Fitting a minibinder to a bacterial DUF2867 domain

How does a small helical protein grip a surface that is mostly greasy but interrupted by charges? That is the problem posed by this site on a bacterial DUF2867 domain-containing protein. Its helices offer hydrophobic side chains, while the nearby strands and loops mix aromatic rings with polar groups. Burying the former generally pays, and burying the latter without partners generally costs.

The target sequence: MMNTQSFPELSDLLKDCDHVDVKTVESTNDMRAFIAGMLNYAPRWMVFLFRVRGVLARLLGLRHEDSPGPRRWEPDEIPFKKGASLSFFTIYDAKPDRHYIAYARDTHLVGYLAIIAERLPDAVKPWRYHVVTIVKYQHWTGPVYFNVIRPFHHIVVHYMAAAGAKS

The starting binder, 75 residues long: SDEEEEEKKEEIKEVIRALEEFVKTEDNPPAVAIAEALIIALKELLDKGFNPEQIERVDQVLDLIEILSIESAAN

This is the structural model for those sequences.
Amino acid sequence: MMNTQSFPELSDLLKDCDHVDVKTVESTNDMRAFIAGMLNYAPRWMVFLFRVRGVLARLLGLRHEDSPGPRRWEPDEIPFKKGASLSFFTIYDAKPDRHYIAYARDTHLVGYLAIIAERLPDAVKPWRYHVVTIVKYQHWTGPVYFNVIRPFHHIVVHYMAAAGAKS
Amino acid sequence: SDEEEEEKKEEIKEVIRALEEFVKTEDNPPAVAIAEALIIALKELLDKGFNPEQIERVDQVLDLIEILSIESAAN
């Protein structure tokens, strides 16, 4: 697994970030197909929570842009131009089959999704993708900051599962 | 108007009930935690009224949905 210092394309984004996660996978899919597959991941919990967010945003006058709709992405639809929209993301920088960096900004945080591609010659799965998630918190008030987001996501998931089991 | 506010309260109560059912049936712990935080924030909103401080607490919890979706899409 490559460490974060192996991603020079991300050096400015990794400065002063609050959360970083790196997952490395190998695939037969080129970058467009890989990104389309990621965007098409829509488990029931995700669909439900985004629907709740949309309802509450309307009721409370909040400016949240998106709910995941019944949208299927094809590889040909994936934009590679800076500033283009990709679902609720905006393209920060993208080069086909090299890297793809998009971000989403909300009132209290900005999240970056970065995909760094490596070609693996002579492999059955010729692409290796490093999927890097970077979160920077914009404004921190109340209990949202300290108990749910501050620790790395994997650690938080384990503690929350333990707390739920005790309830 | 008062009628619009009462309709909003009833819709929020329906959202709370849907979230409570979700908590009982969902196996994804961070999604359940977000739902539980949202239930708490929404109940306080109903109790203390539709003021900016209570609305902002709800909004902060809604931001967690986006973070979780980004991390889940990475897999």

The binder's first two helices lie against the target's W45, F48, L56 and L59, and its third runs past R53, D106 and H108 toward F89. All structures and effects on binding here are computed rather than measured, so they may be mistaken. Each mutant is made from, and compared with, the best design so far, called the current lead.

1. What does E56D do in the binder's third helix? The mutant is expected to be a stronger binder. Glutamate only grazes the target's H108, whereas aspartate packs against it and forms a hydrogen bond. The shorter side chain probably holds the same charge in a better place. This mutant becomes the current lead.

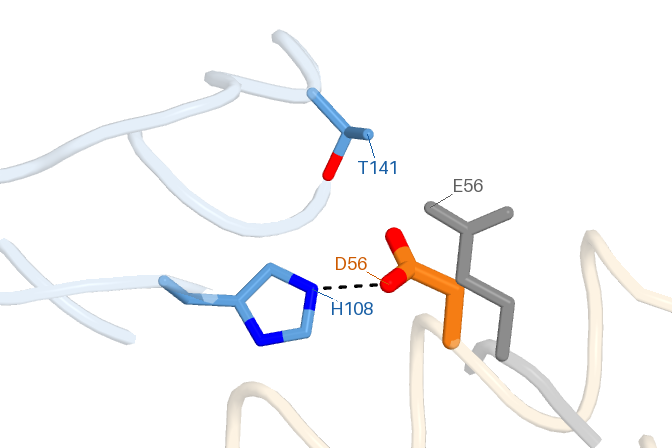
E56D near the target's H108 and T141, with the old side chain in gray, the new one in orange and target residues in blue. Here and below, any dashes link polar atoms that lie close in one sampled model; only those that persist from model to model count as bonds in the text.

2. How does A73F fare, near the end of that helix? It is expected to weaken binding. Alanine touches the target's M38, while phenylalanine meets F89 instead, and the binder shifts its pose. The rigid ring may be hard to fit without moving the helix. The change is dropped.

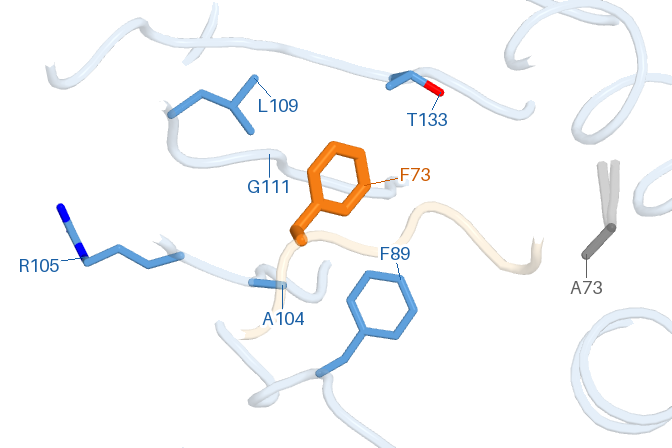
A73F near the target's F89, L109 and T133, with the old binder laid onto the new pose.

3. What about Q60A, E66L and A73M together? This trio is expected to make a stronger binder. Position 66 gives up a salt bridge to the target's R53 but also escapes repulsion from D106, and the leucine packs on F88, A104 and D106. The binder's flexible M73 reaches the target's F88 and F89, while position 60 trades H108 and V144 for V148. Removing an awkward charge and covering aromatic surface could both help, though no change is isolated. All three carry forward.

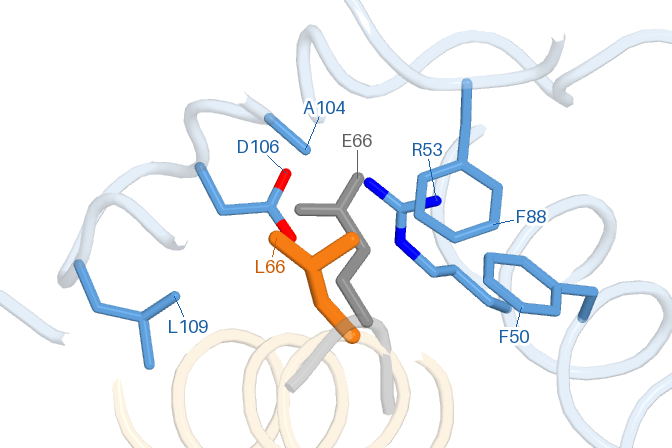
E66L among the target's F50, R53, F88, A104 and D106.

4. What happens with L66F alone? A much weaker binder is expected. The ring keeps the target's F88 but turns from A104 and D106 toward F50 and R53. Farther along the helix, the binder's I70, E71 and M73 lose contacts with the target's G111, T133 and F89, respectively. The extra bulk seems to unsettle that whole stretch, and leucine stays.

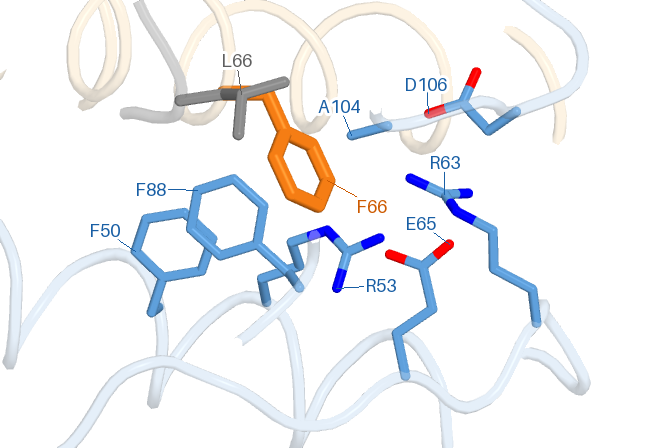
L66F with the target's F50, R53, F88, A104 and D106.

5. How do V15I, A18L and E53Q play out? The mutant is expected to bind about as well as the current lead. In the first helix, I15 adds the target's V55 to its contact with L56, and L18 rests on F48 just as alanine does. Binder position 53 has no lasting contact in either form. None of these changes is kept.

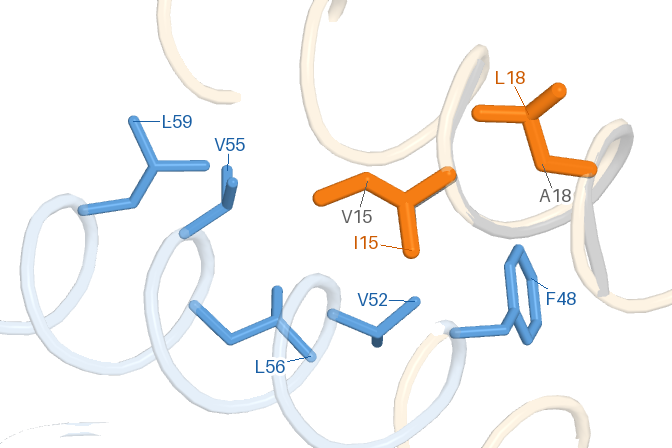
V15I and A18L beside the target's F48, V52, V55 and L56.

6. And V15I by itself? Expected binding is essentially unchanged. Isoleucine again touches both V55 and L56 on the target, so valine apparently covers what matters here already. The current lead stands.

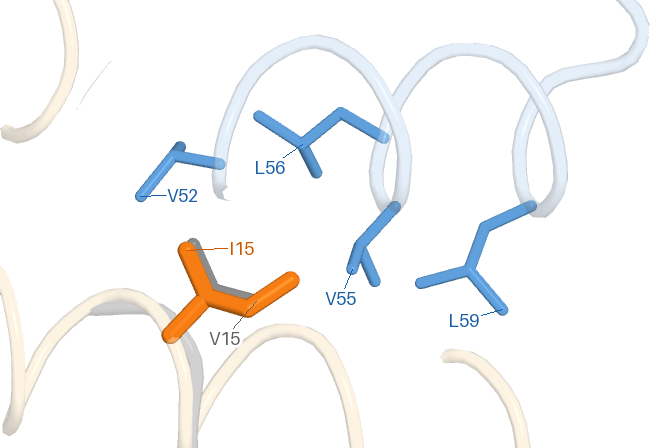
V15I near the target's V52, V55, L56 and L59.

7. What comes of D59G, L62I and L68K? Together they are expected to give a far weaker binder. Glycine loses the aspartate's hydrogen bonds to the target's H64 and T107, and tends to loosen a helix besides. Lysine scarcely reaches the target's W45, where leucine packs, while I62 keeps R53 and L56. The binder's D56 also loses its hydrogen bond to H108. The changes at 59 and 68 are the likelier culprits, but all three are discarded.

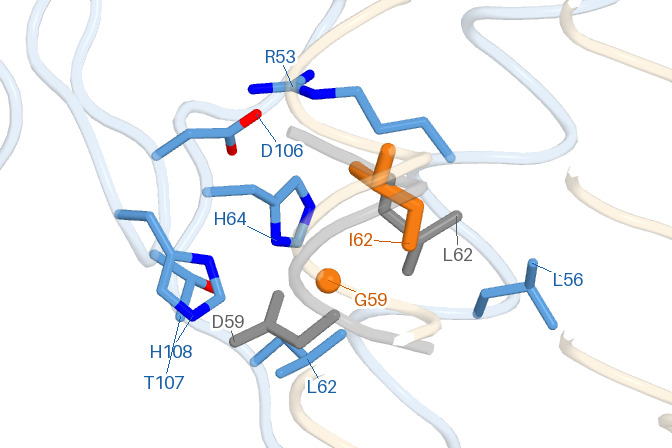
L62I and D59G near the target's R53, L56, H64, T107 and H108.

8. Where do A37E and D63S take the design? To what is expected to be a stronger binder. The binder's D63 sits close to the target's D106, acid against acid. Serine removes that repulsion and hydrogen-bonds to D106, keeping L109 but letting go of H108. In the second helix, E37 merely brushes the target's V148, where alanine has no regular contact. Serine is the more plausible source of the gain, although it is not tested alone. Both changes enter the current lead.

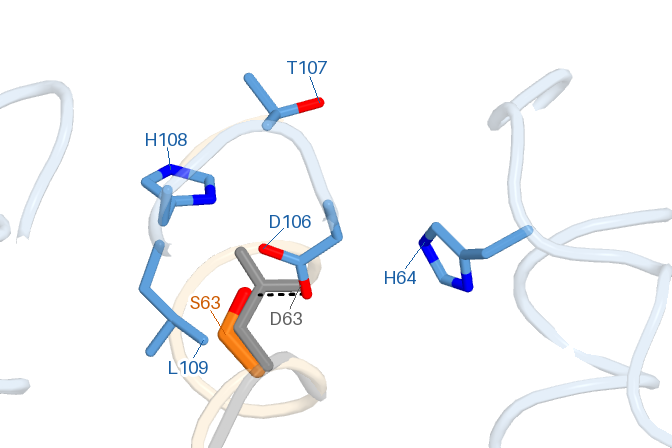
D63S beside the target's D106, H108 and L109.

9. What is the effect of L42V, L66R and S72I? The expectation is a weaker binder. Arginine forms a salt bridge with the target's D106 but brings positive charge near R53, mirroring the original glutamate's dilemma, and the binder's S63 loses its hydrogen bond to D106. Valine still touches the target's L56, and I72 adds Y41 to W45. Either charge may be uncomfortable at 66, though the other changes could contribute. The set is rejected.

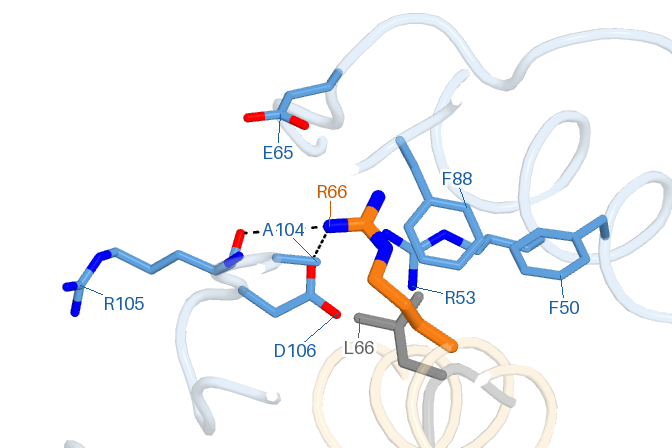
L66R among the target's R53, F88, A104, R105 and D106.

10. How about E11K, L42F and S63I? This mutant is expected to be a much weaker binder. The binder's K11 and F42 keep their predecessors' partners, the target's L59 and L56. Isoleucine packs on the target's D106, H108 and L109 but cannot hydrogen-bond as serine does, and the binder's D56 loses its bond to H108. Covering an acid with a greasy group is a likely cost, though perhaps not the only one. Nothing carries forward.

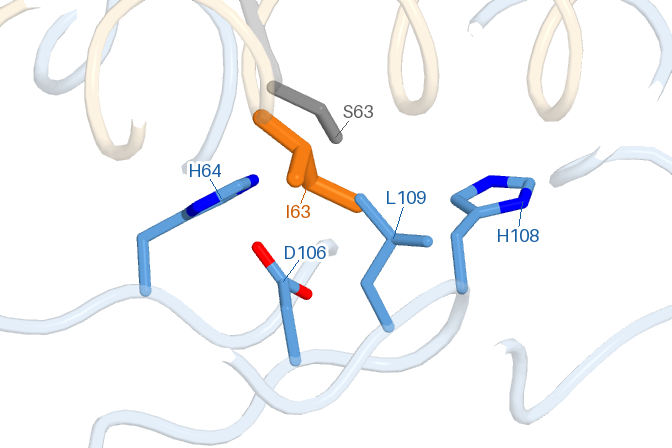
S63I with the target's H64, D106, H108 and L109.

11. What does L68F bring? It is expected to be neither a stronger nor a weaker binder. Phenylalanine keeps the leucine's contacts with the target's W45 and V156 and adds F152 and M160. Meanwhile, the binder's A60 leaves the target's I149 and its L66 leaves R53, so gains and losses may cancel. Leucine remains.

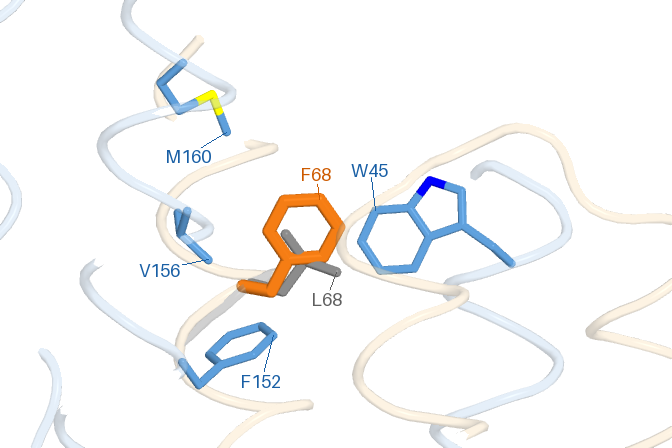
L68F among the target's W45, F152, V156 and M160.

12. What follows from E71D with M73F? A weaker binder is expected. The shorter acid remains near the target's negative D21 and swaps T133 and V156 for M160. Phenylalanine keeps the target's F88 and F89, loses L39, and gains M38, M46 and L113, yet the binder's I67 and L68 slip away from H153 and V156. As with A73F, the ring may fit poorly, although E71D could share the blame. Both are dropped.

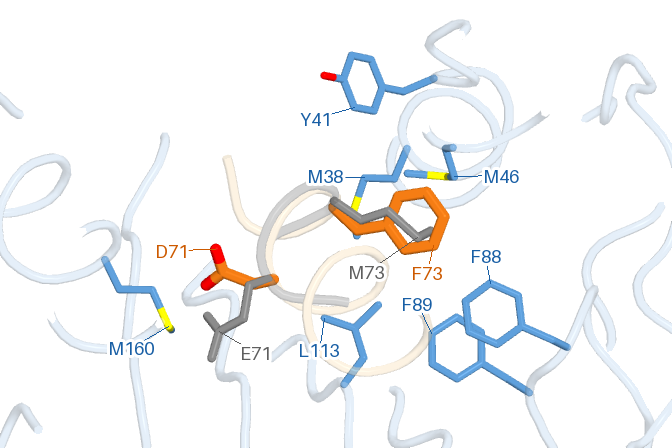
M73F and E71D near the target's M38, M46, F88, F89, L113 and M160.

13. Does L19F matter, back in the first helix? Little difference in binding is expected. Both side chains pack on the target's F48 and V52, so the ring finds no new partner, and the binder's L38 loses touch with L56. The current lead is retained.

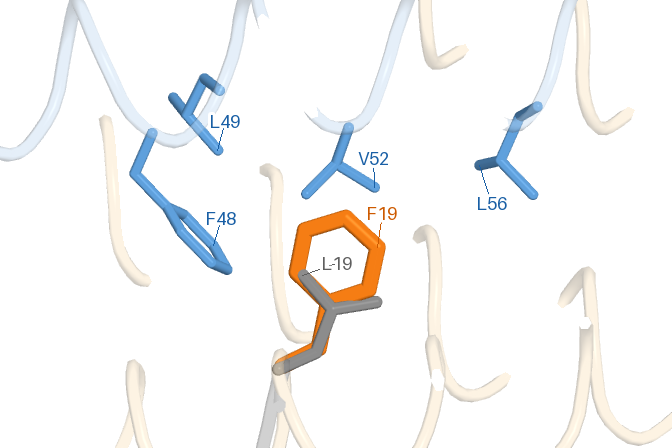
L19F beside the target's F48, L49, V52 and L56.

14. How do A18F, F22W and P29Y do as a group? They are expected to make the design a weaker binder. Tryptophan keeps the phenylalanine's partners, the target's W45, F48 and L49. But F18 hardly meets the target's F48, and Y29 only skims V156 and Y159, whereas alanine packs on F48 and proline on Y159. Losing proline may also reshape the start of the second helix, where the binder's P30 and I34 lose contacts. The group is set aside.

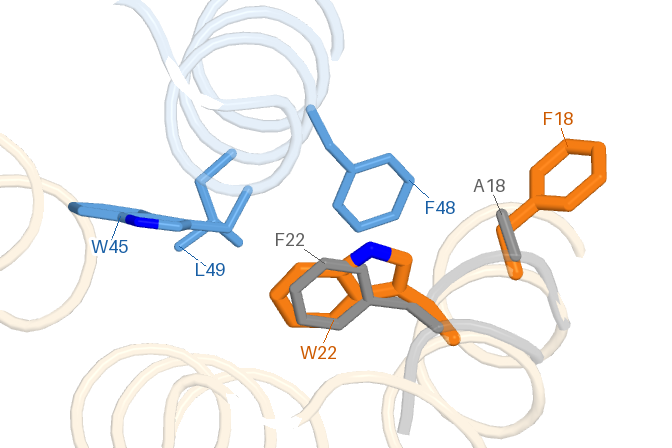
F22W and A18F near the target's W45, F48 and L49.

15. What about pairing A60F with L66F? The expected result is a far weaker binder. The binder's F60 keeps the target's H108 and I149 and trades V144 for Y145. Its F66 loses the target's A104, and I67 and M73 come away from H153 and L39. Since L66F alone already brings a large predicted loss, this says little about A60F. Neither change is kept.

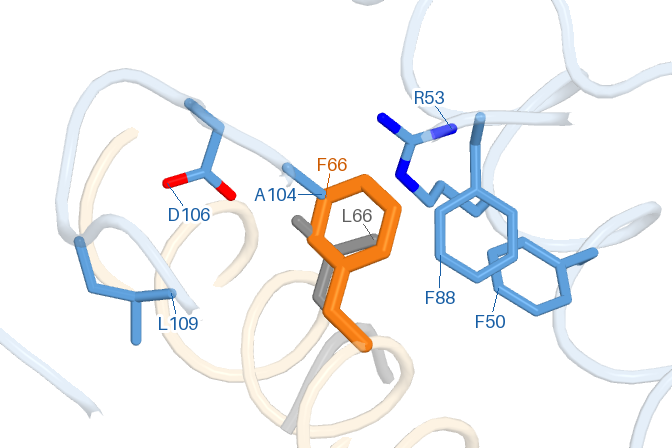
L66F with the target's F50, R53, F88, A104, D106 and L109.

The best design overall is mutant 8, carrying A37E, E56D, Q60A, D63S, E66L and A73M. It is expected to be a far stronger binder than the starting design, and its interface is predicted with confidence.

Its sequence: SDEEEEEKKEEIKEVIRALEEFVKTEDNPPAVAIAEELIIALKELLDKGFNPEQIDRVDAVLSLILILSIESMAN

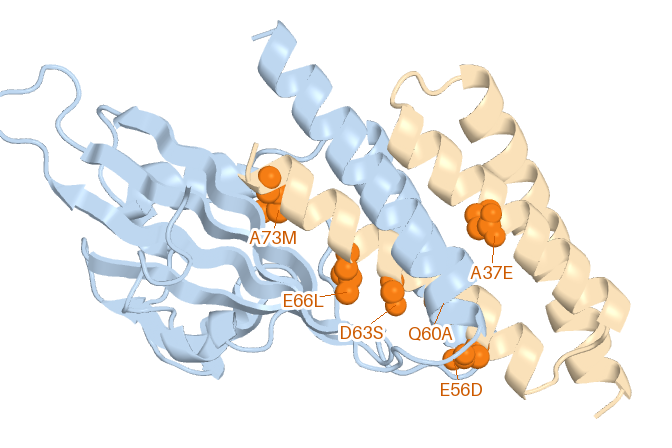
The whole final complex, with the target in pale blue, the binder in pale orange and the side chains that differ from the start as orange spheres.

So what does this target want? The predictions favor a third helix that matches the site's alternating chemistry. At the polar loops, that means short hydrogen-bonding side chains on the binder: D56 for the target's H108, D59 for H64 and T107, and neutral S63 for D106. Next come moderately sized hydrophobic residues, with the binder's L66 against the target's F50, F88 and A104, its L68 against W45 and V156, and its M73 against L39, F88 and F89. The binder's L62, I65, I67 and I70 complete this face, though only 62 is varied.

The first helix covers the target's hydrophobic patch around F48 and L56 through V15, L19 and F22, and extra bulk there brings no predicted gain. The clearest things to avoid are phenylalanine at binder positions 66 and 73. Mutants with several changes also argue, less directly, against charge at 66, an acid or a greasy residue at 63, glycine at 59 and lysine at 68.